The surface of YjcQ that the binder covers is formed by strands, the loop that follows them and neighbouring helices. It presents a mixture of aromatic, aliphatic and polar side chains.

Target YjcQ: MAKDDYQVVLYRLLVYLYACKKRKIIFDERAFQEAVKKNVDNDQYFYDVLEMAQEEGFIKGAKFQRAWGHDKIPLFDNDDLEITSAGIIYLEENSTMKKIGETLKEAVDTISKLAAIALIG

Starting binder, a nanobody (VHH): QVQLVQSGGGLVQAGGSLRLSCAASVRDFKIYLMGWYRQAPGKQRELVADITLQGFTYYADSGKGRFTISRDNAKNTVYLQMNRLKPEDTAVYYCHAPFDLDTGETAWGQGTQVTVSS

The two are predicted to dock like this:
């Protein structure tokens, strides 16, 4: 499974937003990109992943609009992008998510570092 | 209700650099997308770059690799760093903020001339 496959990027997205939902971390733009957009070189594909995740009901709070030269761009407030209960259930119960979680120690380590920073702040 | 005030620009030799700035005056609105357009004499206005609140960027091919867009959300200010300028970059540059996509409300800056001499 490639590092930029949809399911891998979706896993990172859901883990990050779940940490935010649990109040372990505060959403930060740079940390979000480092944790979630890691290994995704094509920005439009990354935006597509976010859109697909929201269309499937795993996340909520973004608008996706074609705006002057973009195919689509995600527009949201940091506080408004959230994992849903469906996203949590998918993250915790889906066999592919579990396999990815066993493989991606780096994503877990990144979230743990962000949680430690939030405890200090 | 959004006013965009631009600064920067001017005359520069080919190969040189310029930094454009655009400050937004807003009240009770968030500016989700800010960007830069340019219009050369006799040509249509074209997108150069834009940037979201989260720092997601887009660059048109004409400036990709040479231009860098950034923003300071605390100041509601967007910047365009233009390096290795070419005579073809000569244009009036406009800041733009489509700040309410539900209503279609947008704002344009007053424009600033960039002239690149060979």
């Amino acid at each position: 499974m490639a590092k930029d496959d949809y399911q891998v990027v979706l896993y990172r997205l859901l883990v990050y937003l779940y940490a935010c939902k649990k109040r372990k971390i505060i959403f930060d733009e740079r940390a979000f990109q480092e944790a979630v957009k890691k290994n995704v070189d094509n920005d439009q594909y990354f935006y597509d992943v976010l859109e697909m995740a929201q269309e499937e009901g795993f996340i909520k709070g973004a608008k996706f609009q074609r705006a002057w030269g973009h195919d689509k761009i995600p527009l949201f407030d940091n506080d408004d992008l959230e994992i849903t209960s469906a996203g949590i259930i998918y993250l915790e119960e889906n066999s592919t998510m579990k396999k990815i979680g066993e493989t991606l120690k780096e994503a877990v380590d990144t979230i743990s570092k962000l949680a430690a920073i939030a405890l200090i702040g | 209700q959004v006013q965009l005030v631009q600064s920067g620009g001017g005359l520069v030799q080919a190969g040189g650099s310029l930094r454009l700035s655009c400050a937004a005056s807003v009240r009770d609105f968030k500016i989700y997308l800010m960007g830069w357009y340019r219009q050369a004499p006799g040509k249509q206005r074209e997108l150069v770059a834009d940037i979201t609140l989260q720092g997601f960027t887009y660059y048109a091919d004409s400036g990709k690799g040479r231009f860098t867009i950034s923003r300071d959300n605390a100041k509601n200010t967007v910047y365009l760093q233009m390096n290795r300028l070419k005579p073809e970059d000569t244009a009036v540059y406009y800041c733009h903020a489509p700040f309410d996509l539900d209503t279609g409300e947008t704002a344009w800056g007053q424009g600033t001339q960039v002239t690149v001499s060979s």

All structures here are computed, and each outcome is read from a model's scoring of the interface rather than measured. Each candidate is built on and compared with the template, the best design so far. Numbering is sequential along each chain, without an antibody scheme. The first template is the starting nanobody, which the model cannot place reliably on the target.

F56Y, in CDR2, is inferior by the score. It adds a hydroxyl to the ring, making the tip more polar. Neither version has a dependable placement, so contacts cannot explain the loss.

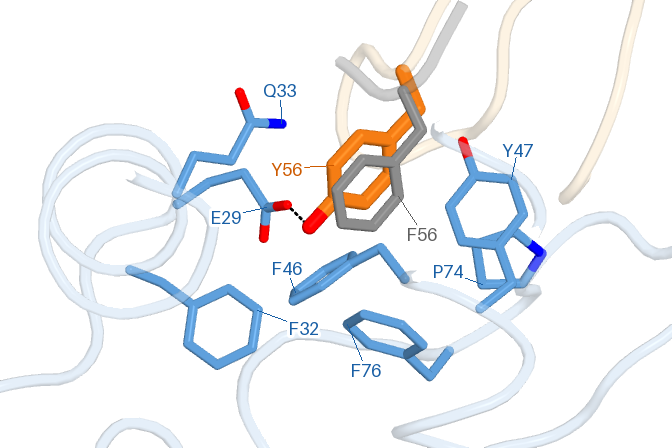
Binder change F56Y, with the old side chain in gray, the new one in orange, and target residues including F32, F46, Y47 and F76 in blue. In every panel, a dashed line is a polar contact in that particular model; the discussion ignores those that don't recur across predictions.

D102G, in CDR3, is predicted to be tolerated, with no real gain, and is not kept. The change removes a negative charge and frees the backbone. The glycine makes no persistent contact with the target.

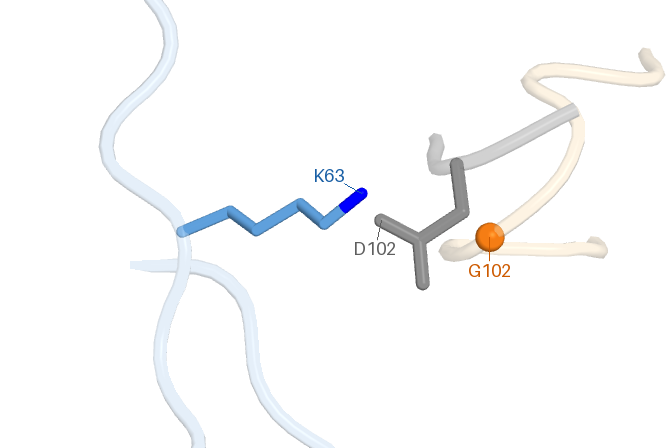
D102G beside target K63, with the old binder superimposed on the new pose.

With Q54E, in CDR2, predicted affinity falls. The side chain keeps its size but trades a neutral amide for a carboxylate, which cannot donate hydrogen bonds. The complex is too uncertain to identify a partner for either.

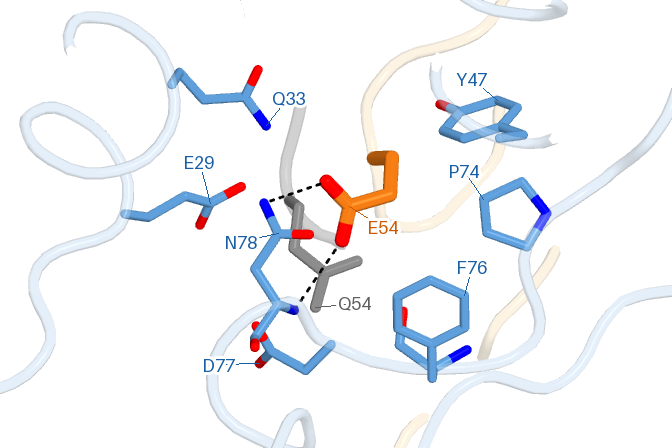
Q54E among target E29, F76, D77 and N78.

K30H/Q54A/P98Y is expected to be a weaker binder. It replaces a CDR1 lysine with a mostly neutral ring, trims a CDR2 amide to a methyl and swaps a CDR3 proline for an aromatic. No reliable placement emerges, and the individual effects cannot be separated.

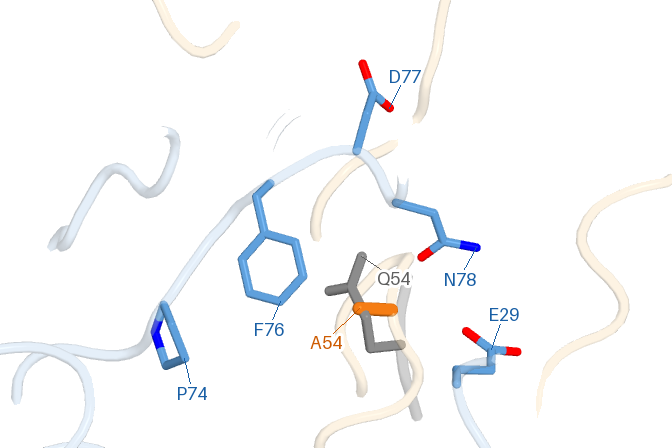
Q54A near target E29, F76 and N78.

L53G, in CDR2, is predicted to be damaging. Glycine gives up hydrophobic bulk and may loosen the loop, although there are no trustworthy contacts to confirm a cause.

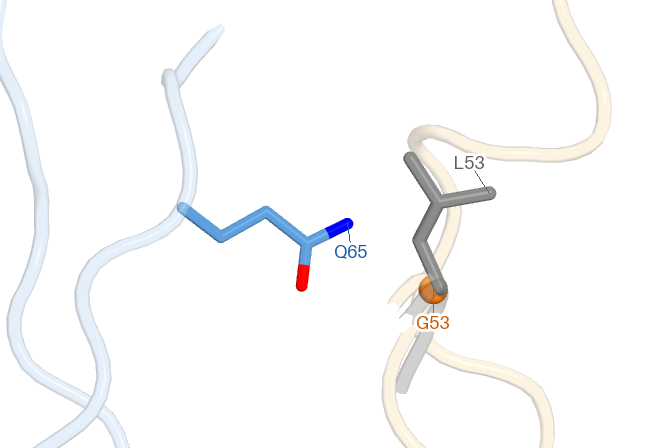
L53G and target Q65, with the old binder overlaid on the new pose.

K30S/L53K/Q54N lowers predicted affinity. A positive charge leaves CDR1, another replaces the CDR2 leucine, and the adjacent amide shortens by a carbon. The binding mode stays unresolved, as does the reason for the drop.

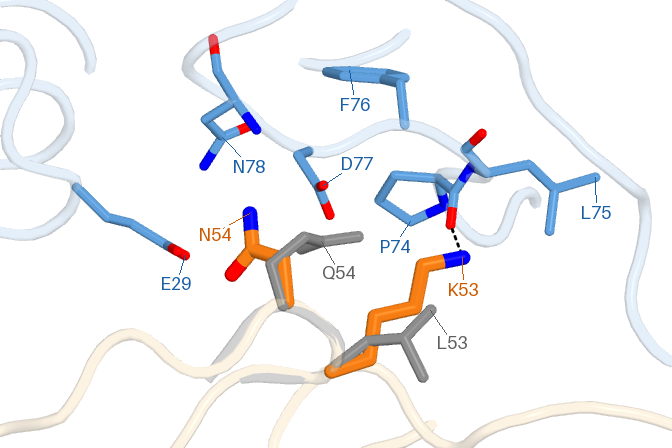
Q54N and L53K near target E29, F76 and N78, with the old binder fitted to the new pose.

L53S is inferior to the template by the score, again without a credible placement. Glycine, lysine and serine at this CDR2 position all appear in poorer candidates, which suggests that leucine's nonpolar bulk is useful.

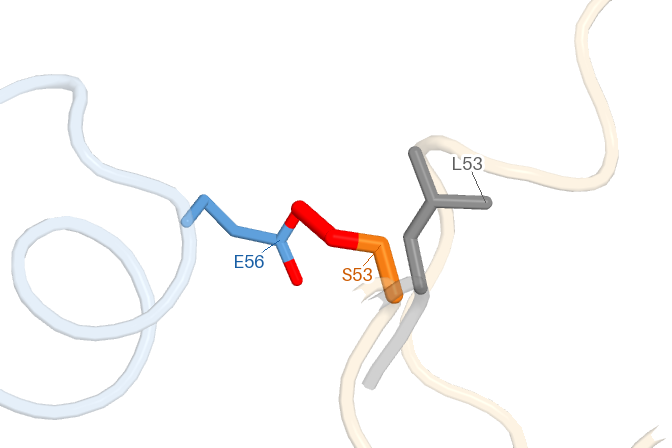
L53S and target E56, with the old binder superimposed on the new pose.

Q54L is predicted to be damaging. Leucine retains much of the glutamine's bulk but none of its side-chain hydrogen bonding. The amide may matter, though the uncertain complex offers no direct evidence. The starting sequence remains the template.

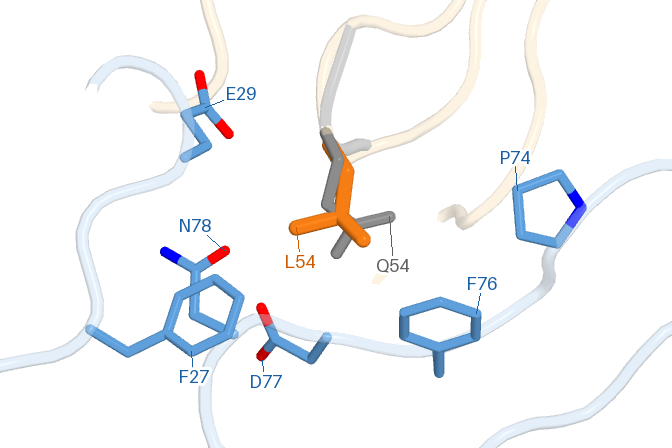
Q54L among target F27, E29, F76 and N78.

Y58L, in CDR2, is predicted to be advantageous and becomes the template. The binder now takes a definite position, with L58 against target W68, D71 and I73. A compact, branched side chain plausibly fits this strand surface better than the longer tyrosine with its polar tip.

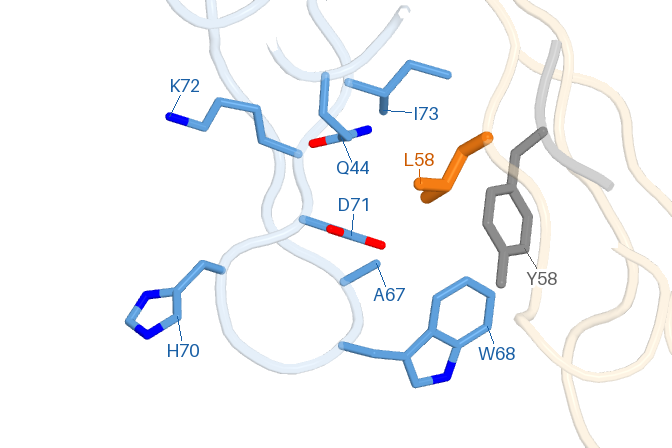
Y58L with target A67, W68, D71 and I73.

With K30N/D50W/Q54V, predicted affinity falls steeply and the defined placement disappears. In the template, K30 has no lasting partner and D50, in CDR2, only grazes target I73. Binder Q54 lies against target F76 and hydrogen bonds to its backbone and to target N78. Valine has no polar group to offer there, and tryptophan at 50 may crowd the interface, but neither is isolated as the cause.

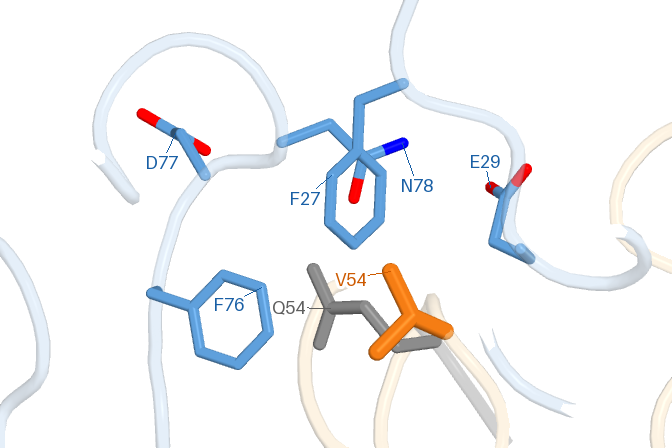
Q54V near target E29, F76 and N78, with the variant overlaid on the earlier design's pose.

Y32F/D50Q/Y59S is superior by the score, and all three changes enter the template. In CDR1, Y32 only brushes target L75 and D77, whereas the new F32 rests against target F76 and D77. Binder Q50 keeps the faint contact with target I73 and adds an equally faint one with target Q65. In CDR2, S59 gives up the tyrosine's marginal contact with target W68.

Elsewhere, binder L33 gains packing against target I73, and binder D102 forms a salt bridge with target K63. Losing the hydroxyl may let the ring at 32 settle closer, but the credit belongs to the set.

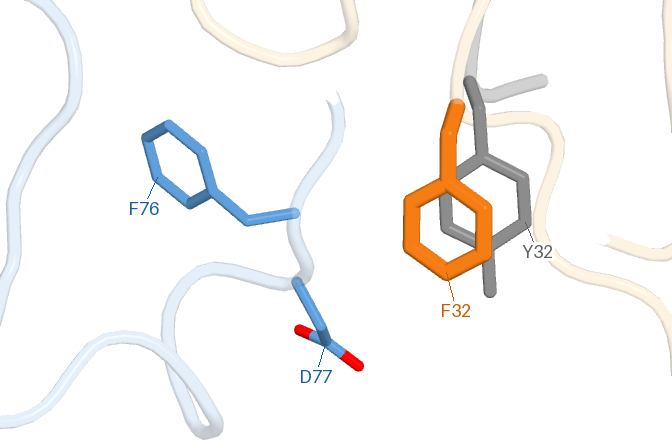
Y32F beside target F76 and D77.

G104F, in CDR3, is expected to be a much weaker binder, and its placement is unreliable. G104 has no persistent target contact, so no direct interaction accounts for the loss. The loop may need glycine's flexibility or lack room for a ring.

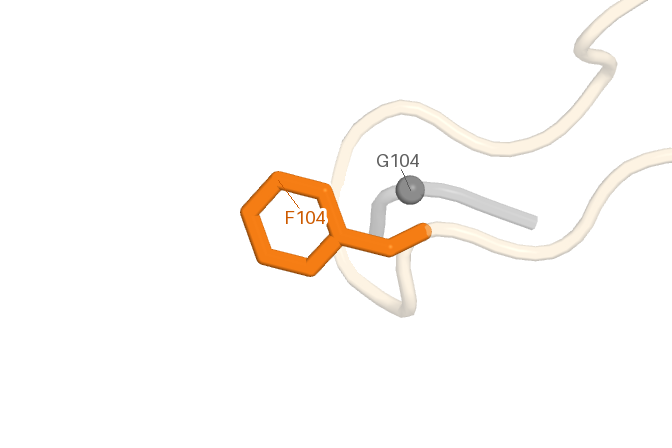
G104F with the variant fitted to the earlier design's pose, where no target residue is near enough to draw.

F32A/T52Y/L101K is predicted to be severely damaging. It alters a contact residue in each CDR: F32 against target F76 and D77, T52 against target I73, and L101 against target K63 and L75, with a backbone hydrogen bond to that lysine. Alanine removes a ring, tyrosine adds bulk, and lysine would put a positive charge beside target K63. Any of these could explain why the model can no longer seat the binder.

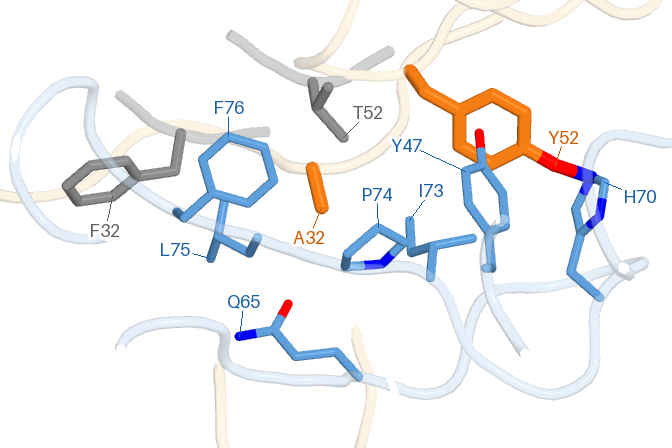
T52Y and F32A with target I73, P74, L75 and F76.

K30Y reduces predicted affinity. In the current template, this CDR1 lysine lies along target D77 and forms a salt bridge with it, while tyrosine finds no stable partner. The acidic target loop appears to prefer a complementary charge to an aromatic ring here.

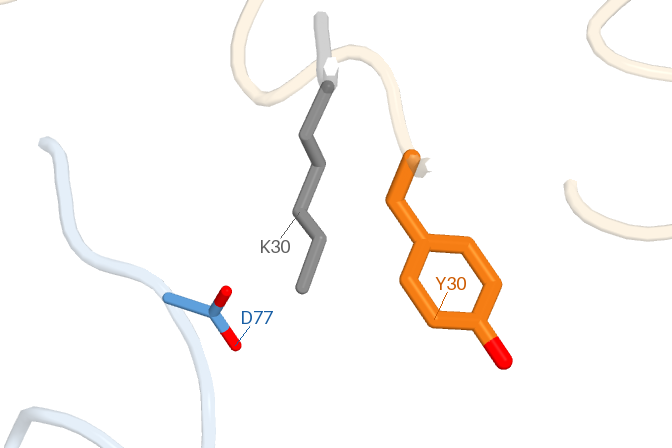
K30Y near target D77.

K30R/L33S/D102L is far inferior by the score and leaves the binding mode uncertain. Arginine preserves the charge that pairs with target D77, though with a different shape. Serine removes the CDR1 leucine that meets target I73 and L75, and leucine at 102 cannot form the salt bridge to target K63. The earlier tolerance of D102G, albeit on another template, cautions against blaming that bridge alone.

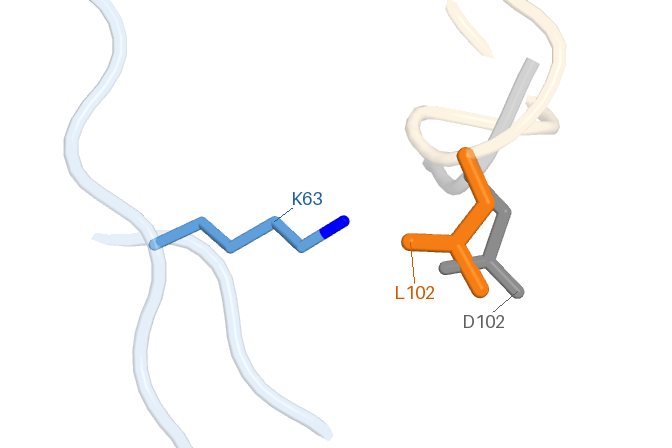
D102L and target K63, with the variant superimposed on the earlier design's pose.

L33D leaves predicted affinity about level and is not carried forward. Aspartate still meets target L75 but loses target I73, and binder F32 loses its packing with target F76. Meanwhile, binder Q50 gains a hydrogen bond to target Q65 and firmer contact with target I73. These shifts may offset one another, allowing a charge beside a hydrophobic patch.

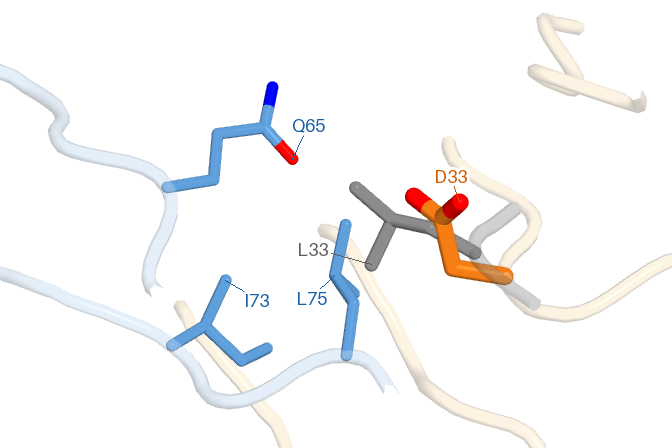
L33D with target Q65, I73 and L75.

With P98L, in CDR3, predicted affinity rises sharply, and the candidate becomes the template. Direct contact explains little, since proline just grazes target Q65 and leucine just grazes target L75. Elsewhere, binder K30 gains a salt bridge to target D79 and binder L101 reaches target F76. Binder L33 loses target I73, and binder D102 loses its bridge to target K63. Releasing proline's backbone constraint may let CDR3, and the binder with it, settle more favourably against the target loop.

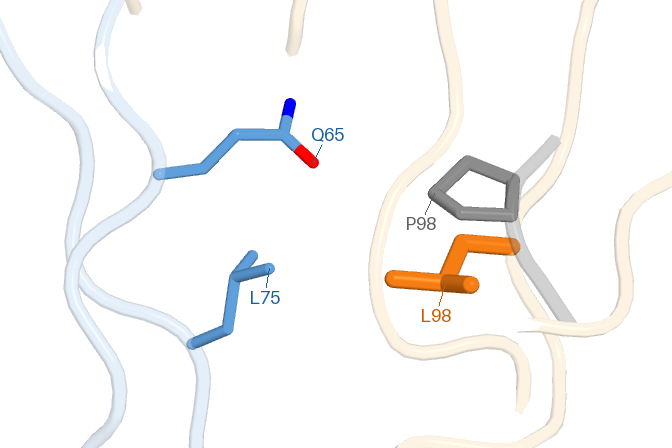
P98L near target Q65 and L75.

L98W is expected to be a weaker binder and is not kept. Tryptophan presses against target Q65 and L75, where leucine only skims the latter. More contact is therefore no guarantee of a better prediction, and the large ring may disturb the fit of its neighbours.

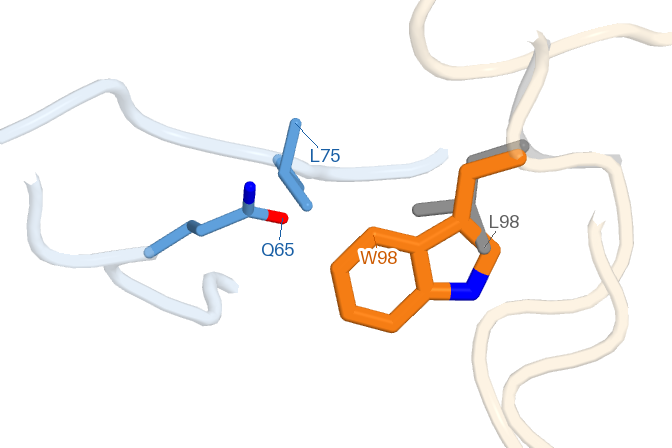
L98W near target Q65 and L75.

The best design overall is Y32F/D50Q/Y58L/Y59S/P98L. It is far superior to the start by the score, and its interface is predicted with confidence.

Final sequence: QVQLVQSGGGLVQAGGSLRLSCAASVRDFKIFLMGWYRQAPGKQRELVAQITLQGFTLSADSGKGRFTISRDNAKNTVYLQMNRLKPEDTAVYYCHALFDLDTGETAWGQGTQVTVSS

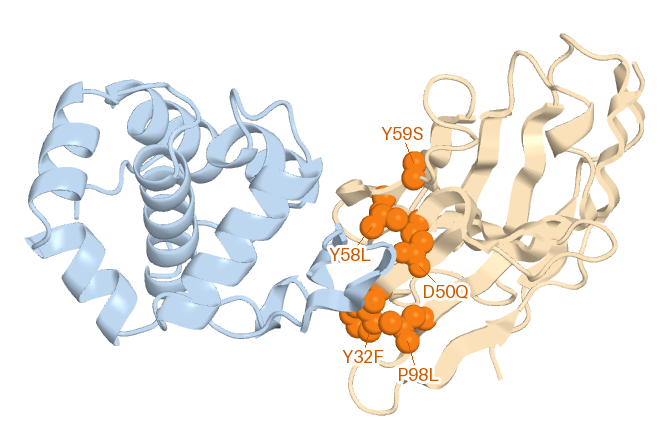
The whole final complex, with the target in pale blue, the binder in pale orange and side chains that differ from the start as orange spheres.

Against YjcQ, the predictions favour a largely hydrophobic interface centred on CDR2. Binder F56 sits among target F32, Q33, F46, Y47, P74 and F76, an aromatic-rich site that appears to suit phenylalanine better than tyrosine. Beside it, the backbone of binder T57 hydrogen bonds to target Y47. Position 54 favours glutamine, which hydrogen bonds to target N78 and the backbone of target F76; every candidate replacing it fares worse. Position 58 favours leucine over tyrosine against target W68 and I73. Binder framework residues L47 and A60 also cover that tryptophan, while the small T52 meets the isoleucine.

In the other binder loops, the favoured pattern is lysine at 30 for target D77 and D79, phenylalanine at 32 for target F76 and D77, and leucine at 101 for target L75 and F76. The evidence for 32 and 101 comes only from contacts and combined changes. Position 98 does best with a medium-sized aliphatic side chain, while 33 tolerates aspartate on the template tested. The predictions argue against proline or tryptophan at 98, small or polar residues at 53, and a bulky ring in place of G104, even though these positions contribute little direct contact to the final interface.